# Designing a minibinder for a Sel1 repeat protein

The target is a Sel1 repeat protein from Rubripirellula.

Target sequence: MPAIDSFAANSLAFLGSDWIEATTTAAMPGLGAGPRNADLADRLAVATKNAARGGVDLPWPGLTDHARQSCFAAFWLLAGDLDRSHSISQDDGSPDGSFWHGIMHRREGDYGNAKYWFRRAGEHPAFAEIEKRSDGIYGGYSSFADACQLAVQAGNRDADQLMNVQWIEWQVMFIQCSDSHAG

Starting binder: MTRKSRAKEIMFPMENGVSEEDAKDLMSIMLFGFKKFGVPYDAEELAKKTNKEVAQILYNALTA

Backbone model:
């Protein structure tokens, strides 16, 4: 994984050093489903089990339950477990949930479904921020999904420019979904 | 994506209203589902059906 970008570093600090290290040592996601990041997946399995039980070992105790679930969906995408990410976002009708849902479908190669769910995210502030942080390489969810599809069809699941935009997208969305807990 | 998860999702657009822009994506969404889960289909016969009818066919196959 590339380093956390300077625009995201302060906003992600609440994760703590263990989650930051797990994030930065994970293999960078390709344009498809993988790679799988076993260490991150194992950490998520424990954290999601503890959250389901309402135990005192909840990660990021300052988050609402909704924001924590959204962060789990985001981390399952980094871990390469699209099914576990989808099980969370499929049940989350908020704009943030719809956005993670769209990302999941794009990575599984269901590009029509990705566009449908990004449209359900409405006028999400992440769209403009991703465009800004990617220097306009991200021109919107529809054209970016098309670019990913073309690269995958050409056999280039590891297109560096598009993968870097995915990393920016993830960081922008993570900030957004964790900030919605601001109380 | 599991069969259960896909079956749950297939009916959502049919039950929640379909914009003109959504309609452009619906057939590709359903064809992806047929292909991903190995459900046989005839594209010419599906083209004669409404999106809701096609969604019901796929839903029934996924939950069988």
């Amino acid at each position: 994984m590339p380093a956390i970008d300077s625009f995201a570093a302060n906003s992600l600090a609440f994760l703590g050093s263990d989650w930051i290290e797990a994030t930065t040592t994970a293999a960078m996601p390709g344009l498809g489903a993988g790679p799988r990041n076993a260490d991150l997946a194992d950490r998520l399995a424990v954290a999601t089990k503890n959250a389901a039980r309402g135990g005192v070992d909840l990660p990021w105790p300052g988050l609402t339950d909704h924001a924590r679930q959204s962060c789990f969906a985001a981390f399952w995408l980094l871990a390469g477990d699209l099914d576990r990410s989808h099980s969370i976002s499929q049940d989350d009708g908020s704009p943030d949930g719809s956005f993670w849902h769209g990302i999941m479908h794009r990575r599984e190669g269901d590009y029509g479904n990705a566009k449908y769910w990004f449209r359900r995210a409405g006028e999400h502030p992440a769209f403009a921020e991703i465009e800004k942080r990617s220097d306009g390489i991200y021109g919107g969810y529809s054209s970016f999904a098309d670019a990913c599809q073309l690269a995958v069809q050409a056999g280039n699941r590891d297109a560096d420019q598009l993968m870097n935009v995915q990393w920016i997208e993830w960081q922008v969305m993570f900030i957004q979904c964790s900030d919605s807990h601001a109380g | 994506m599991t069969r259960k998860s896909r079956a749950k999702e297939i009916m959502f657009p049919m039950e929640n209203g379909v914009s003109e822009e959504d309609a452009k994506d619906l057939m590709s969404i359903m064809l992806f589902g047929f292909k991903k889960f190995g459900v046989p289909y005839d594209a010419e016969e599906l083209a004669k059906k409404t999106n809701k009818e096609v969604a019901q066919i796929l839903y029934n196959a996924l939950t069988a």

Every structure and binding outcome here is a computed prediction, not a measurement.

## Trial 1

Q: Arg6, in the binder's first helix, forms salt bridges with the target's Glu108 and Asp110. How does R6Y alter predicted recognition of the target?

A: Recognition worsens sharply, and the starting design remains the running best. The variant has no reliable bound arrangement. Tyrosine cannot supply a positive charge to this acidic patch, which this version of the binder may depend on.

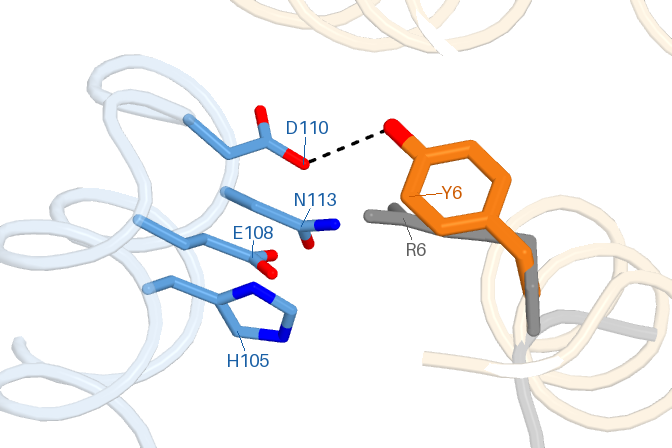
R6Y beside the target's Glu108 and Asp110, with the old side chain gray, the new one orange and target residues blue. Dashes in these pictures mark polar contacts in a single prediction; a bond that most other predictions lack is treated as absent in the text.

## Trial 2

Q: Ser5, in the binder's first helix, hydrogen-bonds to the target's His86 and Gln90. What does S5E do to predicted binding?

A: It strengthens binding and joins the running best. Glu5 hydrogen-bonds to Gln90 and rests against it, while the His86 bond disappears, as does a salt bridge from the binder's Lys8 to the target's Asp91. The longer side chain may fit Gln90 better, though the contacts alone do not explain the gain.

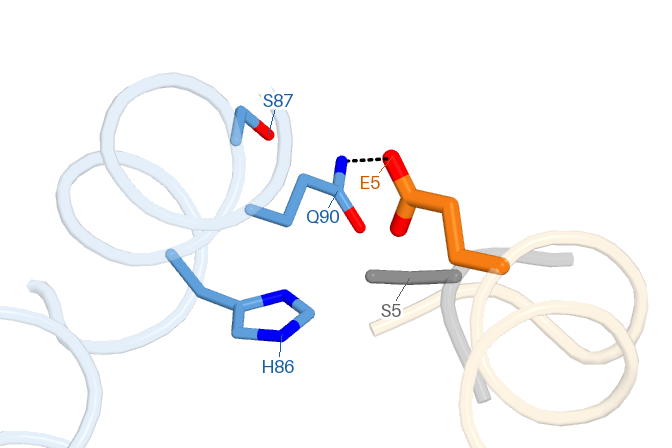
S5E beside the target's His86, Ser87 and Gln90.

## Trial 3

Q: Glu21, in the binder's second helix, lies against the target's Arg119. If the running best acquires E21D, which way is binding expected to move?

A: Steeply downward, so Glu21 stays. Aspartate keeps both the charge and the contact with Arg119, leaving the drop unexplained by contacts. Its shorter reach or weaker preference for helices could contribute.

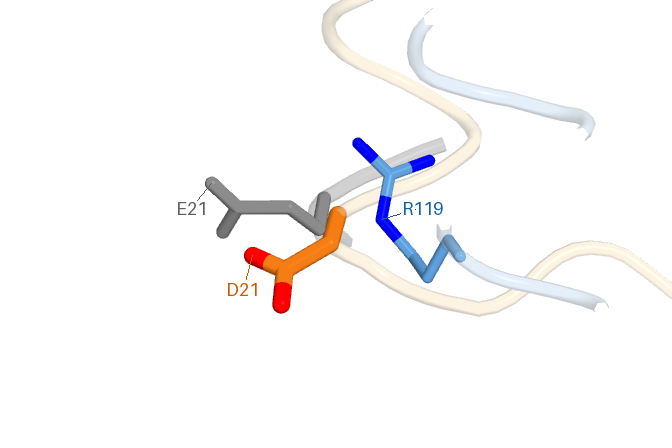
E21D beside the target's Arg119.

## Trial 4

Q: The binder's Glu5 touches and hydrogen-bonds to the target's Gln90. Can E5W be regarded as beneficial for modelled engagement?

A: No, it is highly detrimental, and Glu5 is retained. No dependable complex emerges. Serine and glutamate both offer Gln90 a polar partner, whereas a bulky, rigid indole probably fits this spot poorly.

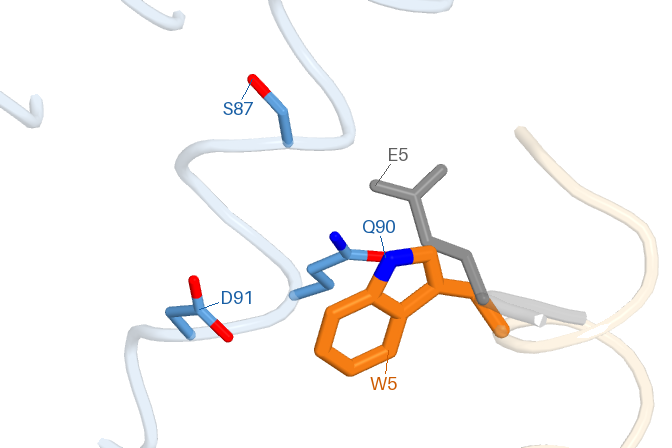
E5W beside the target's Ser87, Gln90 and Asp91.

## Trial 5

Q: Glu9, in the binder's first helix, hydrogen-bonds to the target's His86, His101, His105 and Asn113 and leans on Trp117. If I introduce E9Y, does predicted binding go down?

A: Yes, it drops steeply, and the running best is unchanged. The variant's placement on the target becomes uncertain. A large aromatic ring probably crowds this polar, histidine-lined pocket.

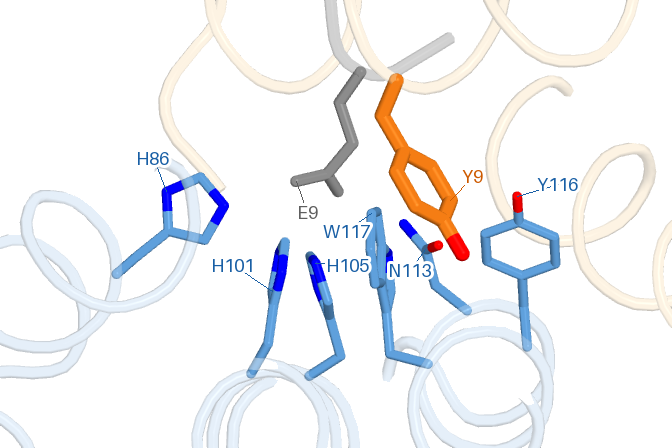
E9Y overlaid on the earlier design's pose, among the target's His86, His101, His105, Asn113 and Trp117.

## Trial 6

Q: The binder's N-terminal Met1 touches the target's His86 and bonds through its backbone to Asp83. The binder's Phe12 sits against the target's Tyr116, Trp117 and Arg120, its Glu21 against Arg119, and its Phe32 against Glu108, Gly109 and Asp110. What would you expect from M1I, F12W, E21L and F32K together?

A: Expect much weaker binding, so none is kept. The prediction settles on no convincing complex. The replacements add branching at position 1 and bulk at 12, and remove a charge at 21 and a ring at 32. This trial cannot apportion the blame.

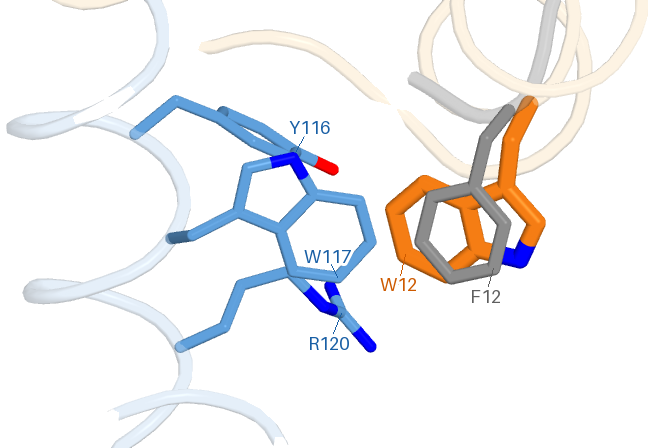
F12W overlaid on the earlier design's pose, beside the target's Tyr116, Trp117 and Arg120.

## Trial 7

Q: Pro13, in the binder's first helix, rests on the target's Tyr116. How does P13L alter modelled recognition?

A: Recognition worsens greatly, and Pro13 stays. Leucine still touches Tyr116, but the binder's Glu5 loses its hydrogen bond to the target's Gln90. Leucine's particular shape may nudge the helix out of position.

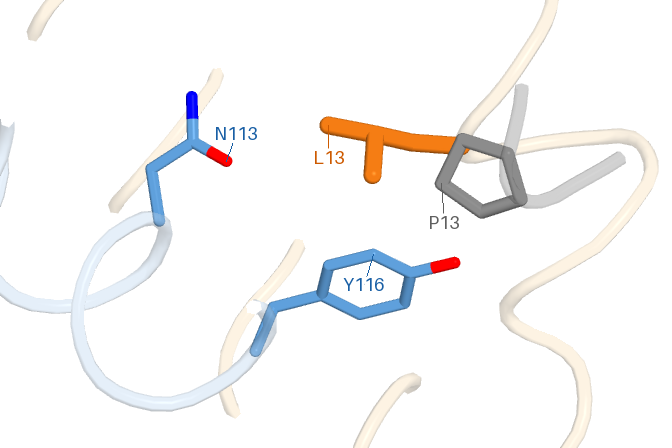
P13L beside the target's Asn113 and Tyr116.

## Trial 8

Q: Ile29, in the binder's second helix, presses on the target's Gly112 and Asn113. What does I29A do to predicted binding?

A: It strengthens binding, and the running best now carries S5E and I29A. Ala29 keeps the Asn113 contact. The binder's Glu21 gains a salt bridge to the target's Arg119, and its Leu26 reaches Tyr116. Meanwhile, the binder's Glu9 loses its bond to Asn113, and Phe12 leaves Tyr116. A smaller side chain plausibly lets the second helix settle closer.

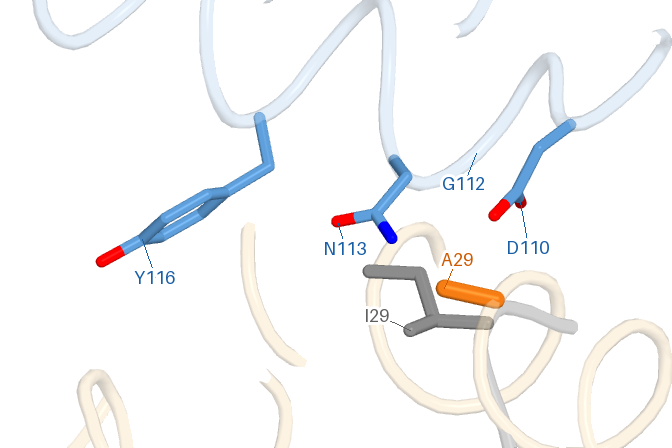
I29A beside the target's Gly112, Asn113 and Tyr116.

## Trial 9

Q: The binder's Arg6 still forms salt bridges with the target's Glu108 and Asp110. If the present running best acquires R6Y, which way is binding expected to move?

A: Probably nowhere; it stays about flat, and Arg6 remains. Tyr6 hydrogen-bonds to Asp110 in place of the salt bridges. The same replacement was very damaging in trial 1, so S5E, I29A or both apparently make the positive charge dispensable.

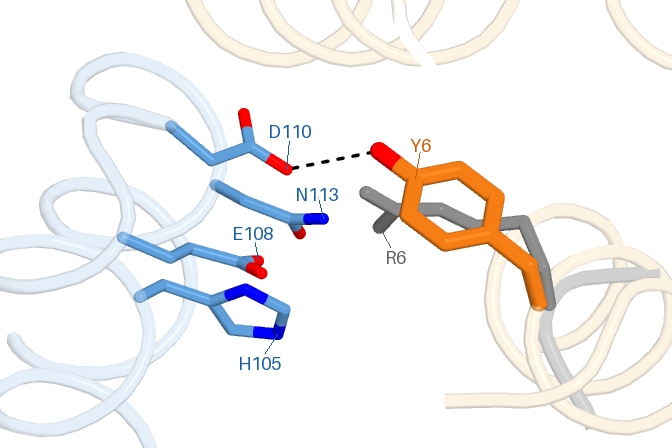
R6Y beside the target's His105, Glu108, Asp110 and Asn113.

## Trial 10

Q: Asp25, in the binder's second helix, touches the target's Gly112 and Lys115 and forms a salt bridge with Arg119. Can D25E be regarded as beneficial for predicted engagement?

A: No, it is detrimental, and Asp25 is kept. Glutamate has the same partners, so no lost contact accounts for the decline. Its extra methylene may be awkward where the helix runs close to Gly112.

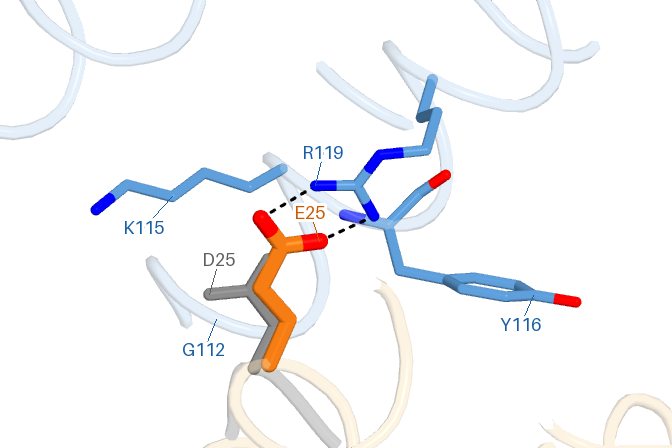
D25E beside the target's Gly112, Lys115 and Arg119.

## Trial 11

Q: The binder's Arg6 pairs with the target's Glu108 and Asp110, and its Pro13 rests on Tyr116. Its Val18, in a loop, and Ala43, in the third helix, make no lasting target contact. If I introduce R6Y, P13I, V18K and A43E, does predicted binding go down?

A: No, it goes up, and all four enter the running best. Tyr6 touches and hydrogen-bonds to Asp110, Ile13 rests on Tyr116, and Lys18 and Glu43 form no stable target contacts. The binder's Met1 gains contact with the target's His105, and its Glu9 regains the bond to Asn113. The binder's Glu21 largely lets go of Arg119, and Leu26 leaves Tyr116.

No single replacement can take the credit, and R6Y alone was neutral. Isoleucine's place in this set, after leucine's poor showing, suggests that shape or context matters at position 13.

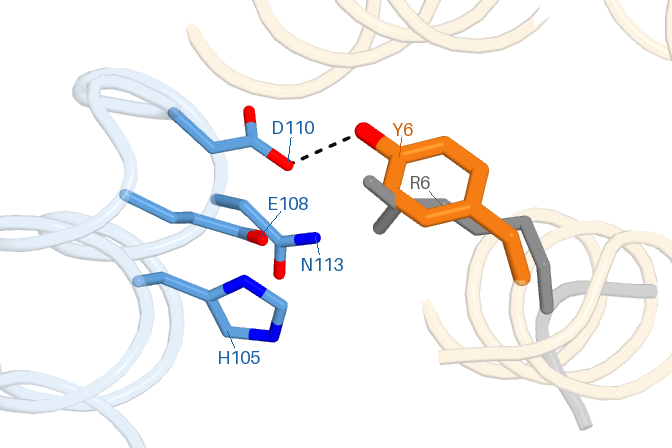
R6Y beside the target's His105, Glu108, Asp110 and Asn113.

## Trial 12

Q: The binder's Glu9 hydrogen-bonds to the target's His86, His101, His105 and Asn113 and touches Trp117. What would you expect from E9N?

A: Expect roughly unchanged binding, with Glu9 staying in the running best. Asn9 keeps only the bond to Asn113, while the binder's Phe12 regains contact with the target's Tyr116. The histidine bonds thus seem less essential than they look. Tyrosine's earlier cost may have come mainly from its bulk.

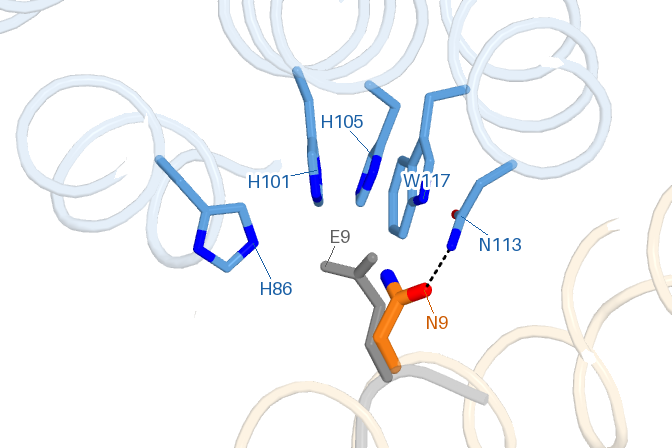
E9N among the target's His86, His101, His105, Asn113 and Trp117.

## Trial 13

Q: Phe32, in the binder's second helix, covers the target's Glu108, Gly109 and Asp110. How does F32K alter predicted recognition?

A: Recognition worsens sharply, so Phe32 stays. The variant has no well-defined docking position. Although lysine complements the nearby acids in charge, this stretch seems to need a broad, flat ring against it. This replacement could also have contributed to the loss in trial 6.

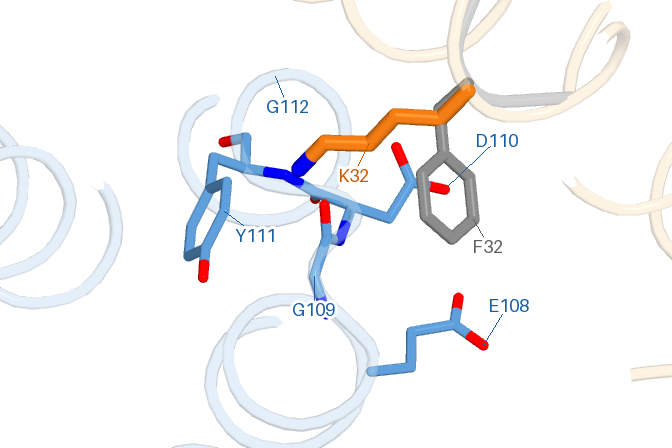
F32K overlaid on the earlier design's pose, beside the target's Glu108, Gly109 and Asp110.

## Trial 14

Q: The binder's Tyr6 bonds to the target's Asp110, its Glu9 bonds to Asn113 and the pocket histidines, its Ile13 rests on Tyr116, and its Glu21 grazes Arg119. What do Y6N, E9T, I13Y and E21D together do to modelled binding?

A: They weaken it greatly, and none is adopted. Asn6 and Asp21 hold no persistent target contact, Thr9 only brushes Asn113, and Tyr13 lies on Tyr116. The binder's Phe12 trades the target's Arg120 for Tyr116, and its Ala29 leaves Asn113. Shortening several side chains probably loosens the interface. E21D was damaging alone, but its share here is unknown.

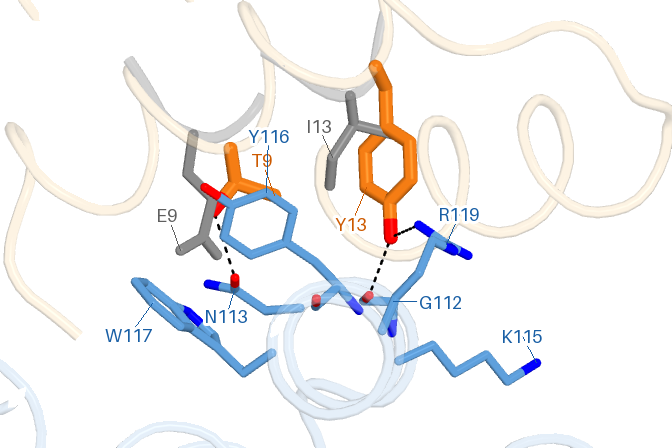
E9T and I13Y near the target's Asn113, Tyr116 and Trp117, with the old binder overlaid on the new pose.

## Trial 15

Q: Asp22, in the binder's second helix, touches the target's Tyr116 and forms a salt bridge with Arg119. If the running best acquires D22E, which way is binding expected to move?

A: Far downward, so Asp22 is retained. Glu22 keeps the salt bridge but lies against Arg119 instead of Tyr116. The shorter aspartate appears better sized to engage both.

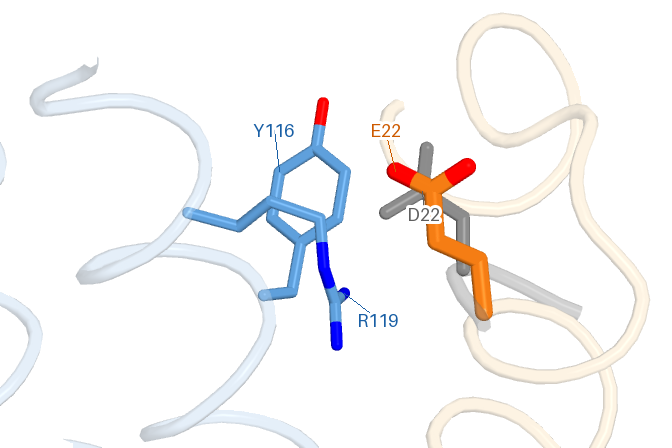
D22E beside the target's Tyr116 and Arg119.

## Trial 16

Q: The binder's Glu21 makes only glancing contact with the target's Arg119. Can E21L be regarded as beneficial for predicted engagement?

A: No, it is highly detrimental, and Glu21 stays. No trustworthy bound structure results, which so faint a contact does not explain. Since aspartate also fared badly, glutamate's charge and length may both matter near Arg119.

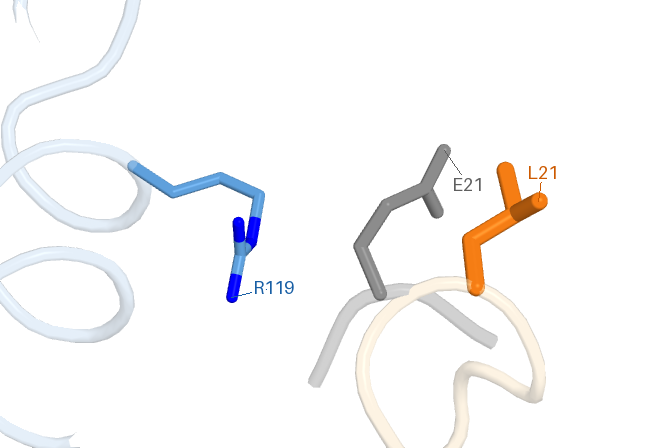
E21L overlaid on the earlier design's pose, beside the target's Arg119.

## What the predictions favor

The overall best is the design from trial 11, carrying S5E, R6Y, P13I, V18K, I29A and A43E. It is predicted to bind far better than the start, with a confidently modelled interface.

Final binder: MTRKEYAKEIMFIMENGKSEEDAKDLMSAMLFGFKKFGVPYDEEELAKKTNKEVAQILYNALTA

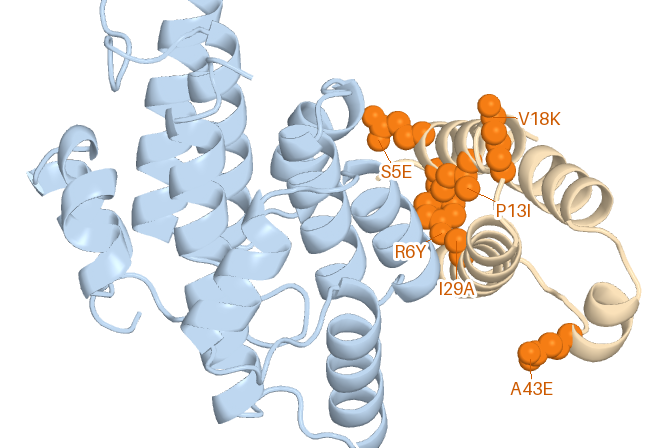
The final complex, with the target pale blue, the binder pale orange and side chains that differ from the start as orange spheres.

Along the binder's second helix, the predictions favor acids of particular lengths facing the target's Arg119: glutamate at 21 and aspartate at 22 and 25. They also favor a small alanine at 29 against the target's Asn113, and phenylalanine at 32 over Glu108 to Asp110. The binder's Lys36 pairs with Glu108, though it was never varied.

Along the first helix, they favor glutamate or asparagine at 9 for the target's histidine-lined pocket. The binder's Phe12 covers the target's Trp117 and Arg120, and its Ile13 covers Tyr116, though neither was tested alone. Position 6 accepts arginine or, in the improved background, tyrosine beside the target's Asp110. Glutamate is preferred at 5, although it holds no steady contact in the final complex, where the binder's Met1 meets the target's Asp83, His86 and His105.

The predictions argue against large aromatics at binder positions 5 and 9, leucine at 13 or 21, lysine at 32, and exchanging aspartate and glutamate at 21, 22 or 25. This target appears to want a close fit in length and shape, even where the charges already match.